# Reading a nanobody interface on a DsrE/DsrF/DsrH-like protein

The target is a DsrE/DsrF/DsrH-like protein from Actinomycetota: MPRKHLVFFTAADPRTDPGPTWSAYHFAEVAARAGLDAEVRLAGDAVRVAQPDGIADDDRGKELRAKVEAAAGGPFLVSL

The starting binder is a nanobody (VHH): EVQLVESGGGLVQAGGSLRLSCVASGIIVSKVKMAWYRQPPGNERDWVATIVGDKTYYADSVKGRFTVSRDNAKNTLYLQMNSLEPEDTATYYCWDITNRIWGQGTLVTVSS

Structure prediction before any mutation:
């Protein structure tokens, strides 16, 4: 069976606009749980998810932080 | 060349237990992100569990019943399946997430 590699891309700054980065993680998780070969690609300001203070402290940022932490166990890769 | 070979599948009655093995070559299982998936007959593959480093993660449908473990000396990944139900019937695959390599699968049939 051919293996499709689905890349969910984000360049949005998670400190000012966590929504697009949340969506990339969410859709990668959904796709991977359904047996697809999914990956999150972080580019531009989105790489700030790896910084100690790179994610907003508001409710949207807390939701993104939870997604990022859950990705450690997700059956997909996160790459730069 | 990376290879993953699953084994240990078979026929088991509901409520029973089974341990699956995934023997790896060409990689070191402790250094990659690994997963178990299953494909029920006529359906798509579903994620079952992930292991990375010393941490394990499970789909809600198998939490408390299935346990992933690893034997680094044998370069082998295990899936211990307890309290099996007919809906657990599937071909089980190990998946090297890091290198994007699937095994060939091993069939588990749970009879009621």
């Amino acid at each position: 069976m051919p293996r499709k590699h689905l890349v969910f891309f984000t360049a949005a700054d998670p400190r000012t606009d966590p929504g697009p980065t949340w969506s990339a993680y969410h859709f990668a998780e959904v796709a991977a749980r359904a047996g697809l070969d999914a990956e999150v690609r972080l580019a531009g300001d989105a790489v700030r998810v790896a910084q100690p203070d790179g994610i907003a402290d508001d409710d949207r940022g807390k939701e993104l932080r939870a997604k990022v932490e859950a990705a450690a166990g997700g059956p997909f890769l996160v790459s730069l | 060349e990376v290879q993953l070979v699953e084994s240990g599948g078979g026929l088991v009655q509901a409520g029973g237990s089974l341990r699956l093995s995934c023997v790896a070559s060409g990689i070191i299982v402790s250094k990659v992100k690994m997963a178990w998936y299953r494909q029920p007959p006529g359906n798509e593959r579903d994620w079952v569990a992930t292991i990375v480093g010393d941490k394990t993660y499970y789909a809600d449908s198998v939490k408390g019943r299935f346990t992933v473990s690893r034997d680094n000396a044998k370069n082998t990944l295990y899936l211990q399946m307890n309290s099996l139900e007919p809906e657990d019937t599937a071909t089980y695959y190990c998946w090297d997430i890091t290198n994007r390599i699937w095994g060939q699968g091993t069939l588990v049939t749970v009879s009621s």

The site on the target includes two helical stretches, Ala32 to Ala34 and Ala71 to Gly73, the loops that follow them, Gly35 to Asp37 and Gly74 to Phe76, the strand residue Leu77, and the loop residues Arg3 and His5. Numbering is sequential along each chain and follows no antibody scheme.

All structures and binding effects here are model predictions, and none is an experimental finding. Each variant is made from, and compared with, the working design, meaning the best one so far.

## CDR2 and CDR3 along the site

What happens when the binder takes Tyr57Pro in CDR2 and Arg100Leu in CDR3? The variant scores far below the starting design and is dropped. Before the change, Tyr57 lies against target Ala72 and Gly73, while Arg100 rests on target His5 and forms a salt bridge with Asp37. Afterward, the binder cannot be placed reliably. Leucine has no charge to offer Asp37 and proline constrains the backbone, so either could be responsible.

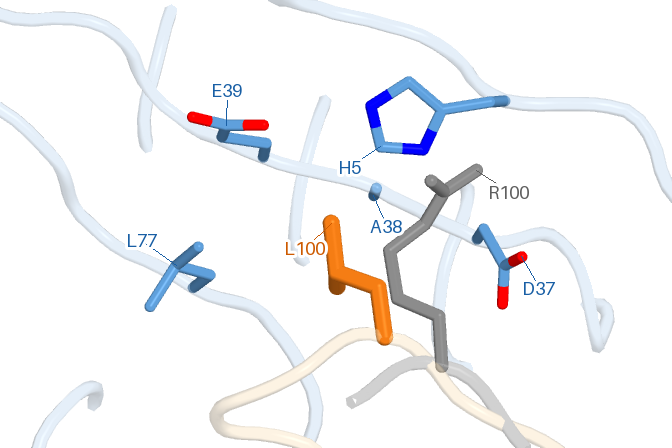
Arg100Leu near target His5, Asp37 and Leu77, with the old side chain gray, the new one orange and target residues blue. In every panel, a dashed line is a polar contact in that particular model; a bond that most other predictions lack is treated as absent in the text.

How does Tyr57Thr fare alone? It scores above the starting design and becomes the working design. Threonine gives up tyrosine's contact with target Ala72 but stays against Gly73 and hydrogen-bonds to its backbone, which a short polar side chain can plausibly approach closely. Elsewhere, binder Glu44 gains a salt bridge with target Arg3 and Lys55 meets Gly73, while Thr50 loses its hydrogen bond to Gly73 and Trp102 leaves Arg3. The benefit may come from this whole rearrangement.

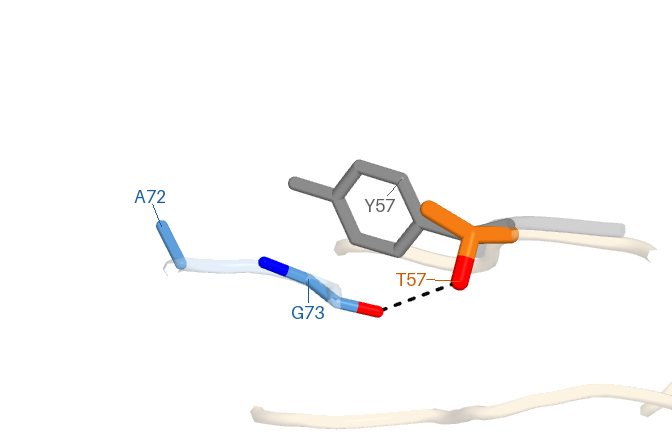
Tyr57Thr beside target Ala72 and Gly73.

## CDR1 and the target backbone

What follows from Lys33Ile in CDR1 together with Arg100Ser? The pair is computed to be highly unfavorable and is discarded. Binder Lys33 donates hydrogen bonds to the backbone of target Ala71, Ala72, Gly74 and Phe76, where a helix ends and its carbonyl oxygens can welcome a positive group. Isoleucine cannot do this, and serine cannot replace Arg100's salt bridge to Asp37. No dependable binding arrangement emerges, and the blame cannot be divided.

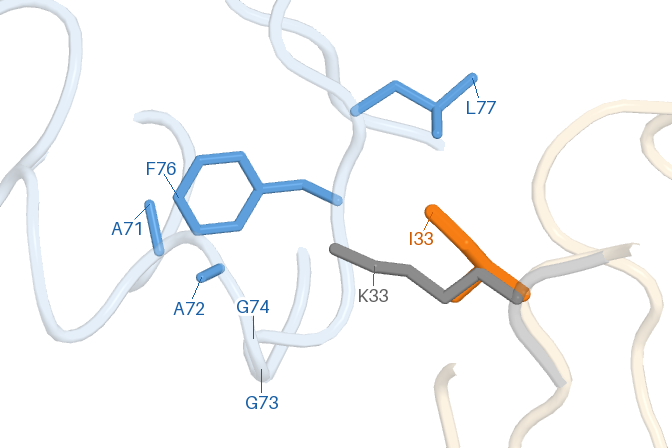
Lys33Ile, laid onto the earlier design's pose, near target Ala71, Ala72, Gly74 and Phe76.

How does the binder respond to Lys33Gln with Thr98Tyr in CDR3? The predicted effect is strongly negative, so neither is kept. The position of the binder becomes uncertain. Glutamine can donate hydrogen bonds, but it is shorter than lysine and neutral, so it may serve the target's carbonyls poorly. Thr98 only grazes target Leu77, and a bulky tyrosine there could cause trouble of its own.

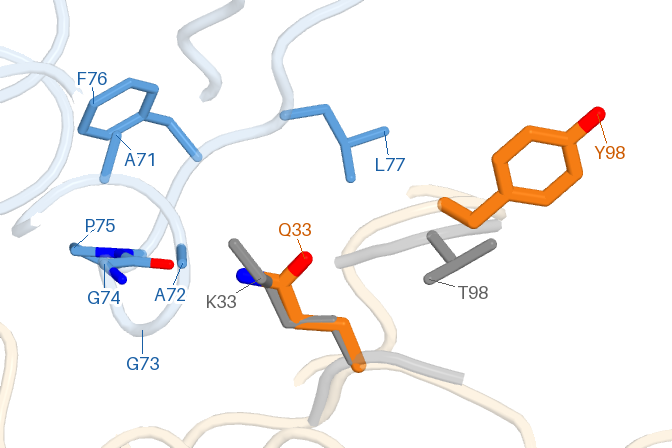
Lys33Gln and Thr98Tyr, laid onto the earlier design's pose, near target Ala71 through Leu77.

What about Lys33Val combined with Lys55Gln in CDR2? This variant is far inferior by the score, and the working design stands. Again the model finds no convincing placement. Valine's side chain offers no hydrogen bonds to the target backbone, and glutamine replaces a lysine that leans on target Gly73. Losing Lys33 is the common thread in these CDR1 variants, although each carries a second mutation.

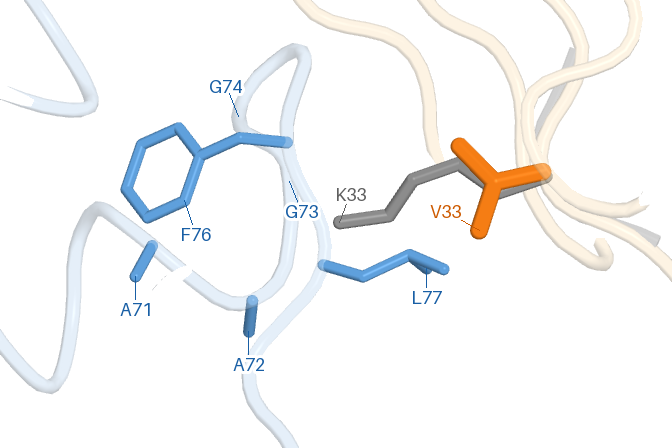
Lys33Val, laid onto the earlier design's pose, near target Ala71, Ala72, Gly74 and Phe76.

## Around target Gly73 and Asp37

Where do Thr57Met and the CDR3 mutation Trp95Gln leave the design? They are expected to hurt and are set aside. Methionine still touches target Gly73 but lacks threonine's hydrogen bond. Trp95 lies against target Asp37, whereas glutamine makes no lasting contact with the target. Binder Lys55 gains a contact with Ala72, and the Glu44 bridge to Arg3 disappears. Both mutated positions give something up, so either may contribute.

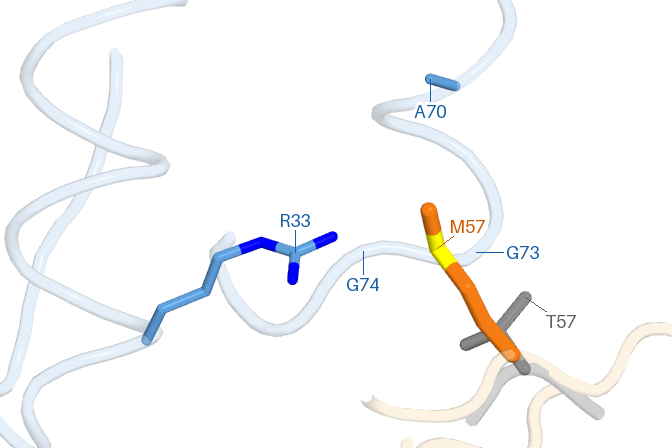
Thr57Met near target Arg33, Gly73 and Gly74.

What does Arg100Gln do by itself? It scores far below the working design and is not retained. In place of a complex with Arg100 against target His5 and Asp37, the model gives no trustworthy arrangement. This single mutation shows that position 100 matters in its own right. Glutamine is polar but neutral, which suggests that arginine's charge, reach or flat guanidinium group is needed here.

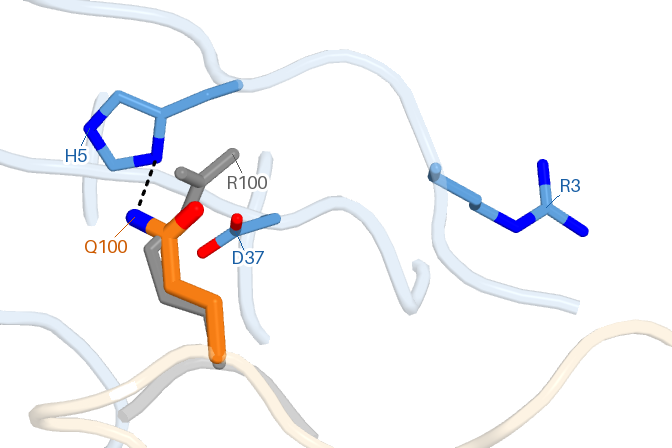
Arg100Gln near target Arg3, His5 and Asp37.

How does Lys33Arg compare? It scores about level with the working design, which keeps lysine. Arginine hydrogen-bonds to the backbone of target Ala71, Ala72 and Gly74, though not Phe76. Binder Thr50 gains a contact with Gly74, and Glu44 loses its bridge to Arg3. A long, positively charged donor of either kind appears to suit this helix end.

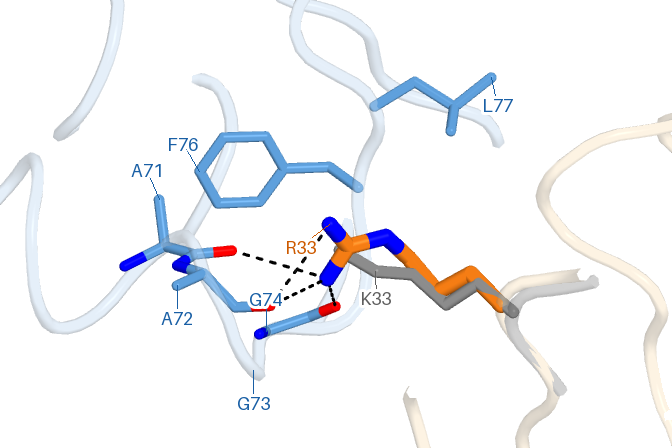
Lys33Arg near target Ala71, Ala72, Gly74 and Phe76.

What comes of pairing Thr98Ala with Arg100Lys? The combination is computed to be very unfavorable and is left behind. Lysine preserves the contact with target His5 and the salt bridge to Asp37, and alanine skims Leu77 as threonine does. The visible losses lie elsewhere, in binder Glu44's bridge to Arg3 and Trp95's contact with Asp37. These do not clearly explain so large a drop, nor which mutation causes it, but retaining the charge at 100 is no guarantee.

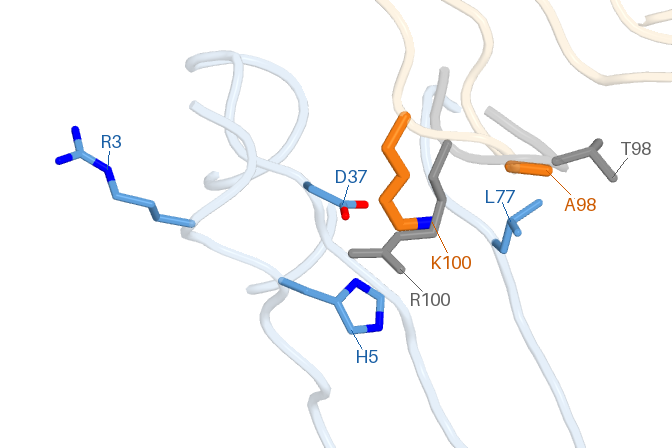
Arg100Lys and Thr98Ala near target His5, Asp37 and Leu77.

## CDR3 beside target Leu77 and His5

What is the effect of Thr98Asn? It is superior by the score, and Asn98 joins Thr57 in the working design. Both the old and new side chains only brush target Leu77, and no other contact changes. The contacts therefore do not explain the gain. Asparagine may favor a useful shape of the CDR3 loop, but that is conjecture.

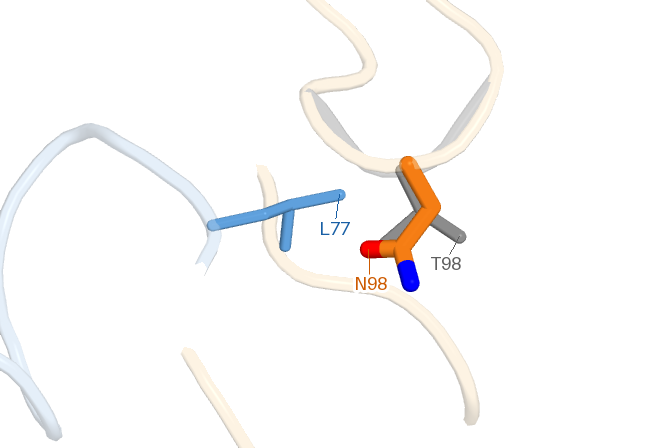
Thr98Asn beside target Leu77.

How does Arg100Gln behave with Asn98 present? Its predicted effect is again strongly negative, and arginine stays. With the guanidinium group gone from target His5 and Asp37, the binder once more has no well-defined placement. The nearby asparagine does not make up for the loss.

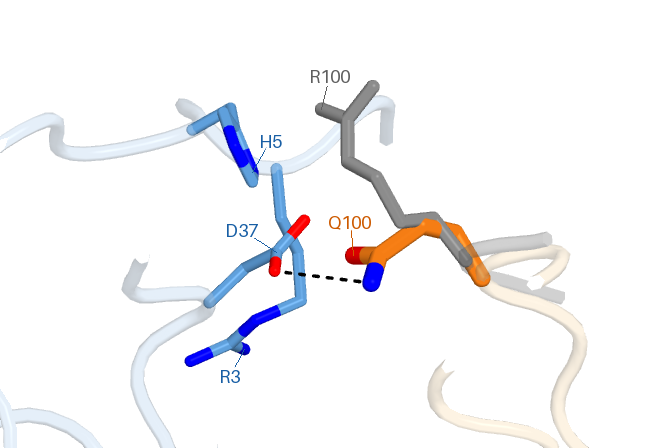
Arg100Gln near target Arg3, His5 and Asp37.

What happens with Ile97Arg in CDR3? It is expected to hurt badly and is not adopted. Binder Ile97 nestles against target Pro75, Phe76 and Leu77, a nonpolar stretch, and with arginine there the modelled complex becomes unreliable. A long, charged side chain probably fits this surface poorly and pays a price for being shielded from water.

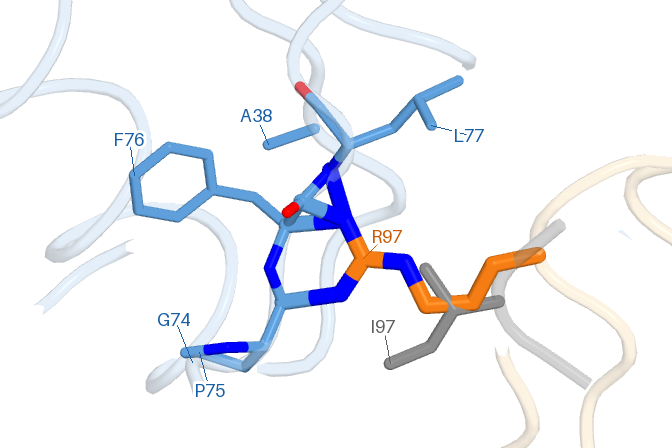
Ile97Arg near target Pro75, Phe76 and Leu77.

## The CDR loops against the target's loops

What do Thr57Gly and Trp95Lys do together? Their predicted effect is positive, and both enter the working design. Lys95 forms a salt bridge with target Asp37, where tryptophan only made contact. Gly57 gives up the hydrogen bond to target Gly73 and retains just a faint touch.

The rest of the interface adjusts. Binder Arg100 gains a hydrogen bond to His5, Thr50 meets Gly74, and Lys55 moves from Gly73 to Ala72, while Lys33 loses its bond to Ala72 and Ile97 leaves Phe76. The new charge pair is an appealing explanation, but glycine may also help CDR2 settle, and this variant cannot separate the two.

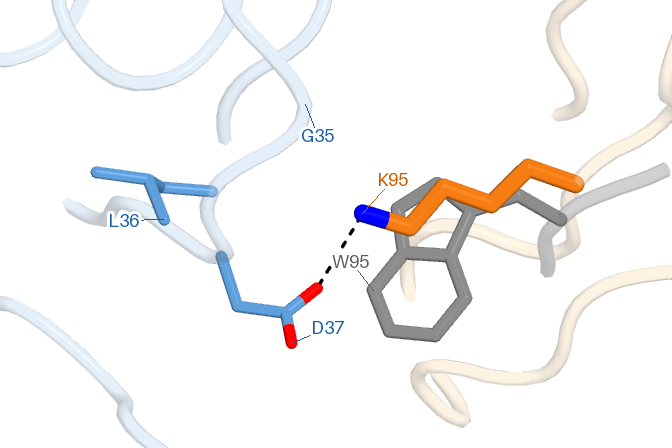
Trp95Lys near target Gly35, Leu36 and Asp37.

How does Ile97Tyr turn out? It scores far below the working design, so isoleucine remains. Tyrosine keeps the contacts with target Pro75 and Leu77 and even adds a hydrogen bond to the Pro75 backbone. However, binder Tyr37 and Trp102 both lose contact with target Gly35, and Trp47 loses its backbone-to-backbone hydrogen bond with target Arg33. The larger ring seems to nudge the framework away, buying a local bond at the expense of the wider fit.

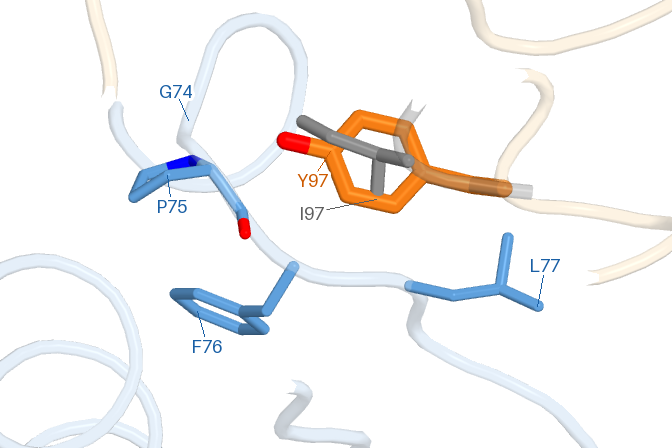
Ile97Tyr near target Pro75, Phe76 and Leu77.

What results from Lys95Phe? The variant is much inferior by the score and is dropped. The salt bridge to target Asp37 vanishes, and phenylalanine only glances off target Arg3. Binder Trp102 also leaves Gly35. New contacts, from Lys33 and Asn98 to Leu77 and from Ile97 to Phe76, do not compensate. This isolates an advantage of lysine over phenylalanine, probably because lysine engages the aspartate.

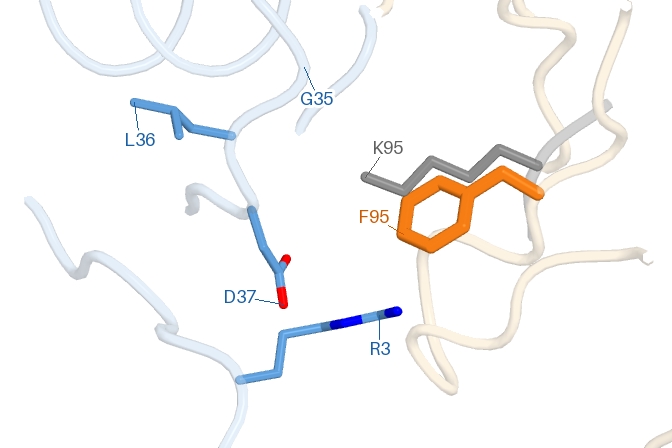
Lys95Phe near target Arg3, Gly35 and Asp37.

What does Thr56Asn in CDR2 change? The predicted effect is about neutral, and the working design keeps threonine. Either side chain makes only marginal contact with target Gly73, consistent with a peripheral position that tolerates this exchange of small polar residues.

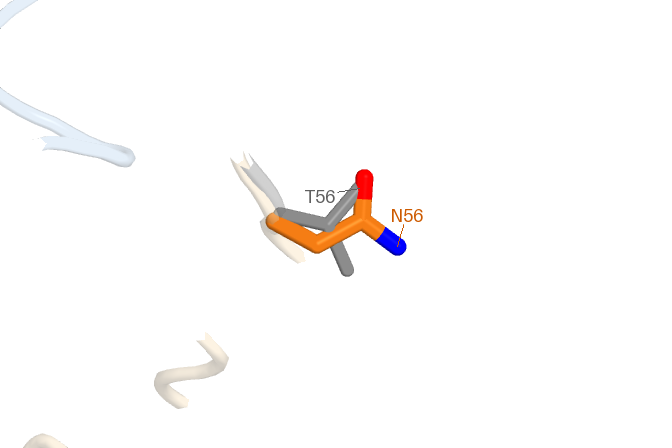
Thr56Asn, with no target residue close enough to be drawn.

## What the target asks of a binder

The best design overall carries Tyr57Gly, Trp95Lys and Thr98Asn. It scores far above the starting design, and its interface is predicted with confidence.

Its sequence is: EVQLVESGGGLVQAGGSLRLSCVASGIIVSKVKMAWYRQPPGNERDWVATIVGDKTGYADSVKGRFTVSRDNAKNTLYLQMNSLEPEDTATYYCKDINNRIWGQGTLVTVSS

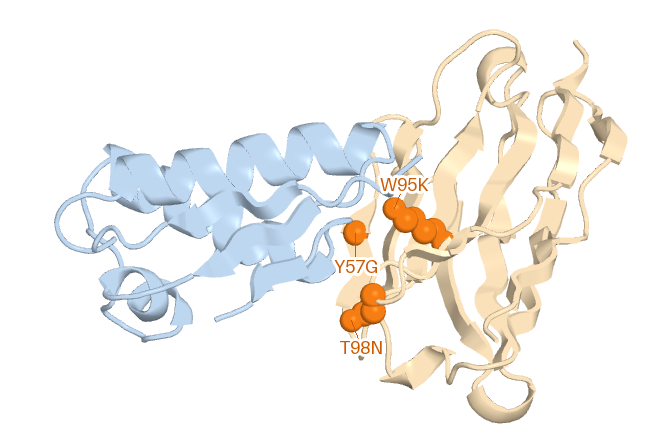
The whole final complex, with the target pale blue, the binder pale orange and the side chains that differ from the start as orange spheres.

The predictions favor positive side chains at specific places. Binder position 33 suits lysine, or about equally arginine, donating hydrogen bonds to the target backbone around Ala71 and Gly74. Lys95 pairs with target Asp37, while Arg100 lies against that aspartate and hydrogen-bonds to His5. Position 97 instead favors a compact hydrophobic residue, isoleucine, against target Pro75 and Leu77.

The modelled interface also rests on the framework, with binder Tyr37 at target Ala32 and Gly35, Trp47 at Arg33 and Pro75, and Trp102 at Gly35, though none of these is mutated here. Small residues do well at 57, and asparagine is preferred to threonine at 98 for reasons the contacts do not reveal.

The predictions argue against replacing Arg100, against arginine or tyrosine at 97, and against phenylalanine at 95. Neutral residues at 33 also look risky, although that evidence comes only from paired mutations.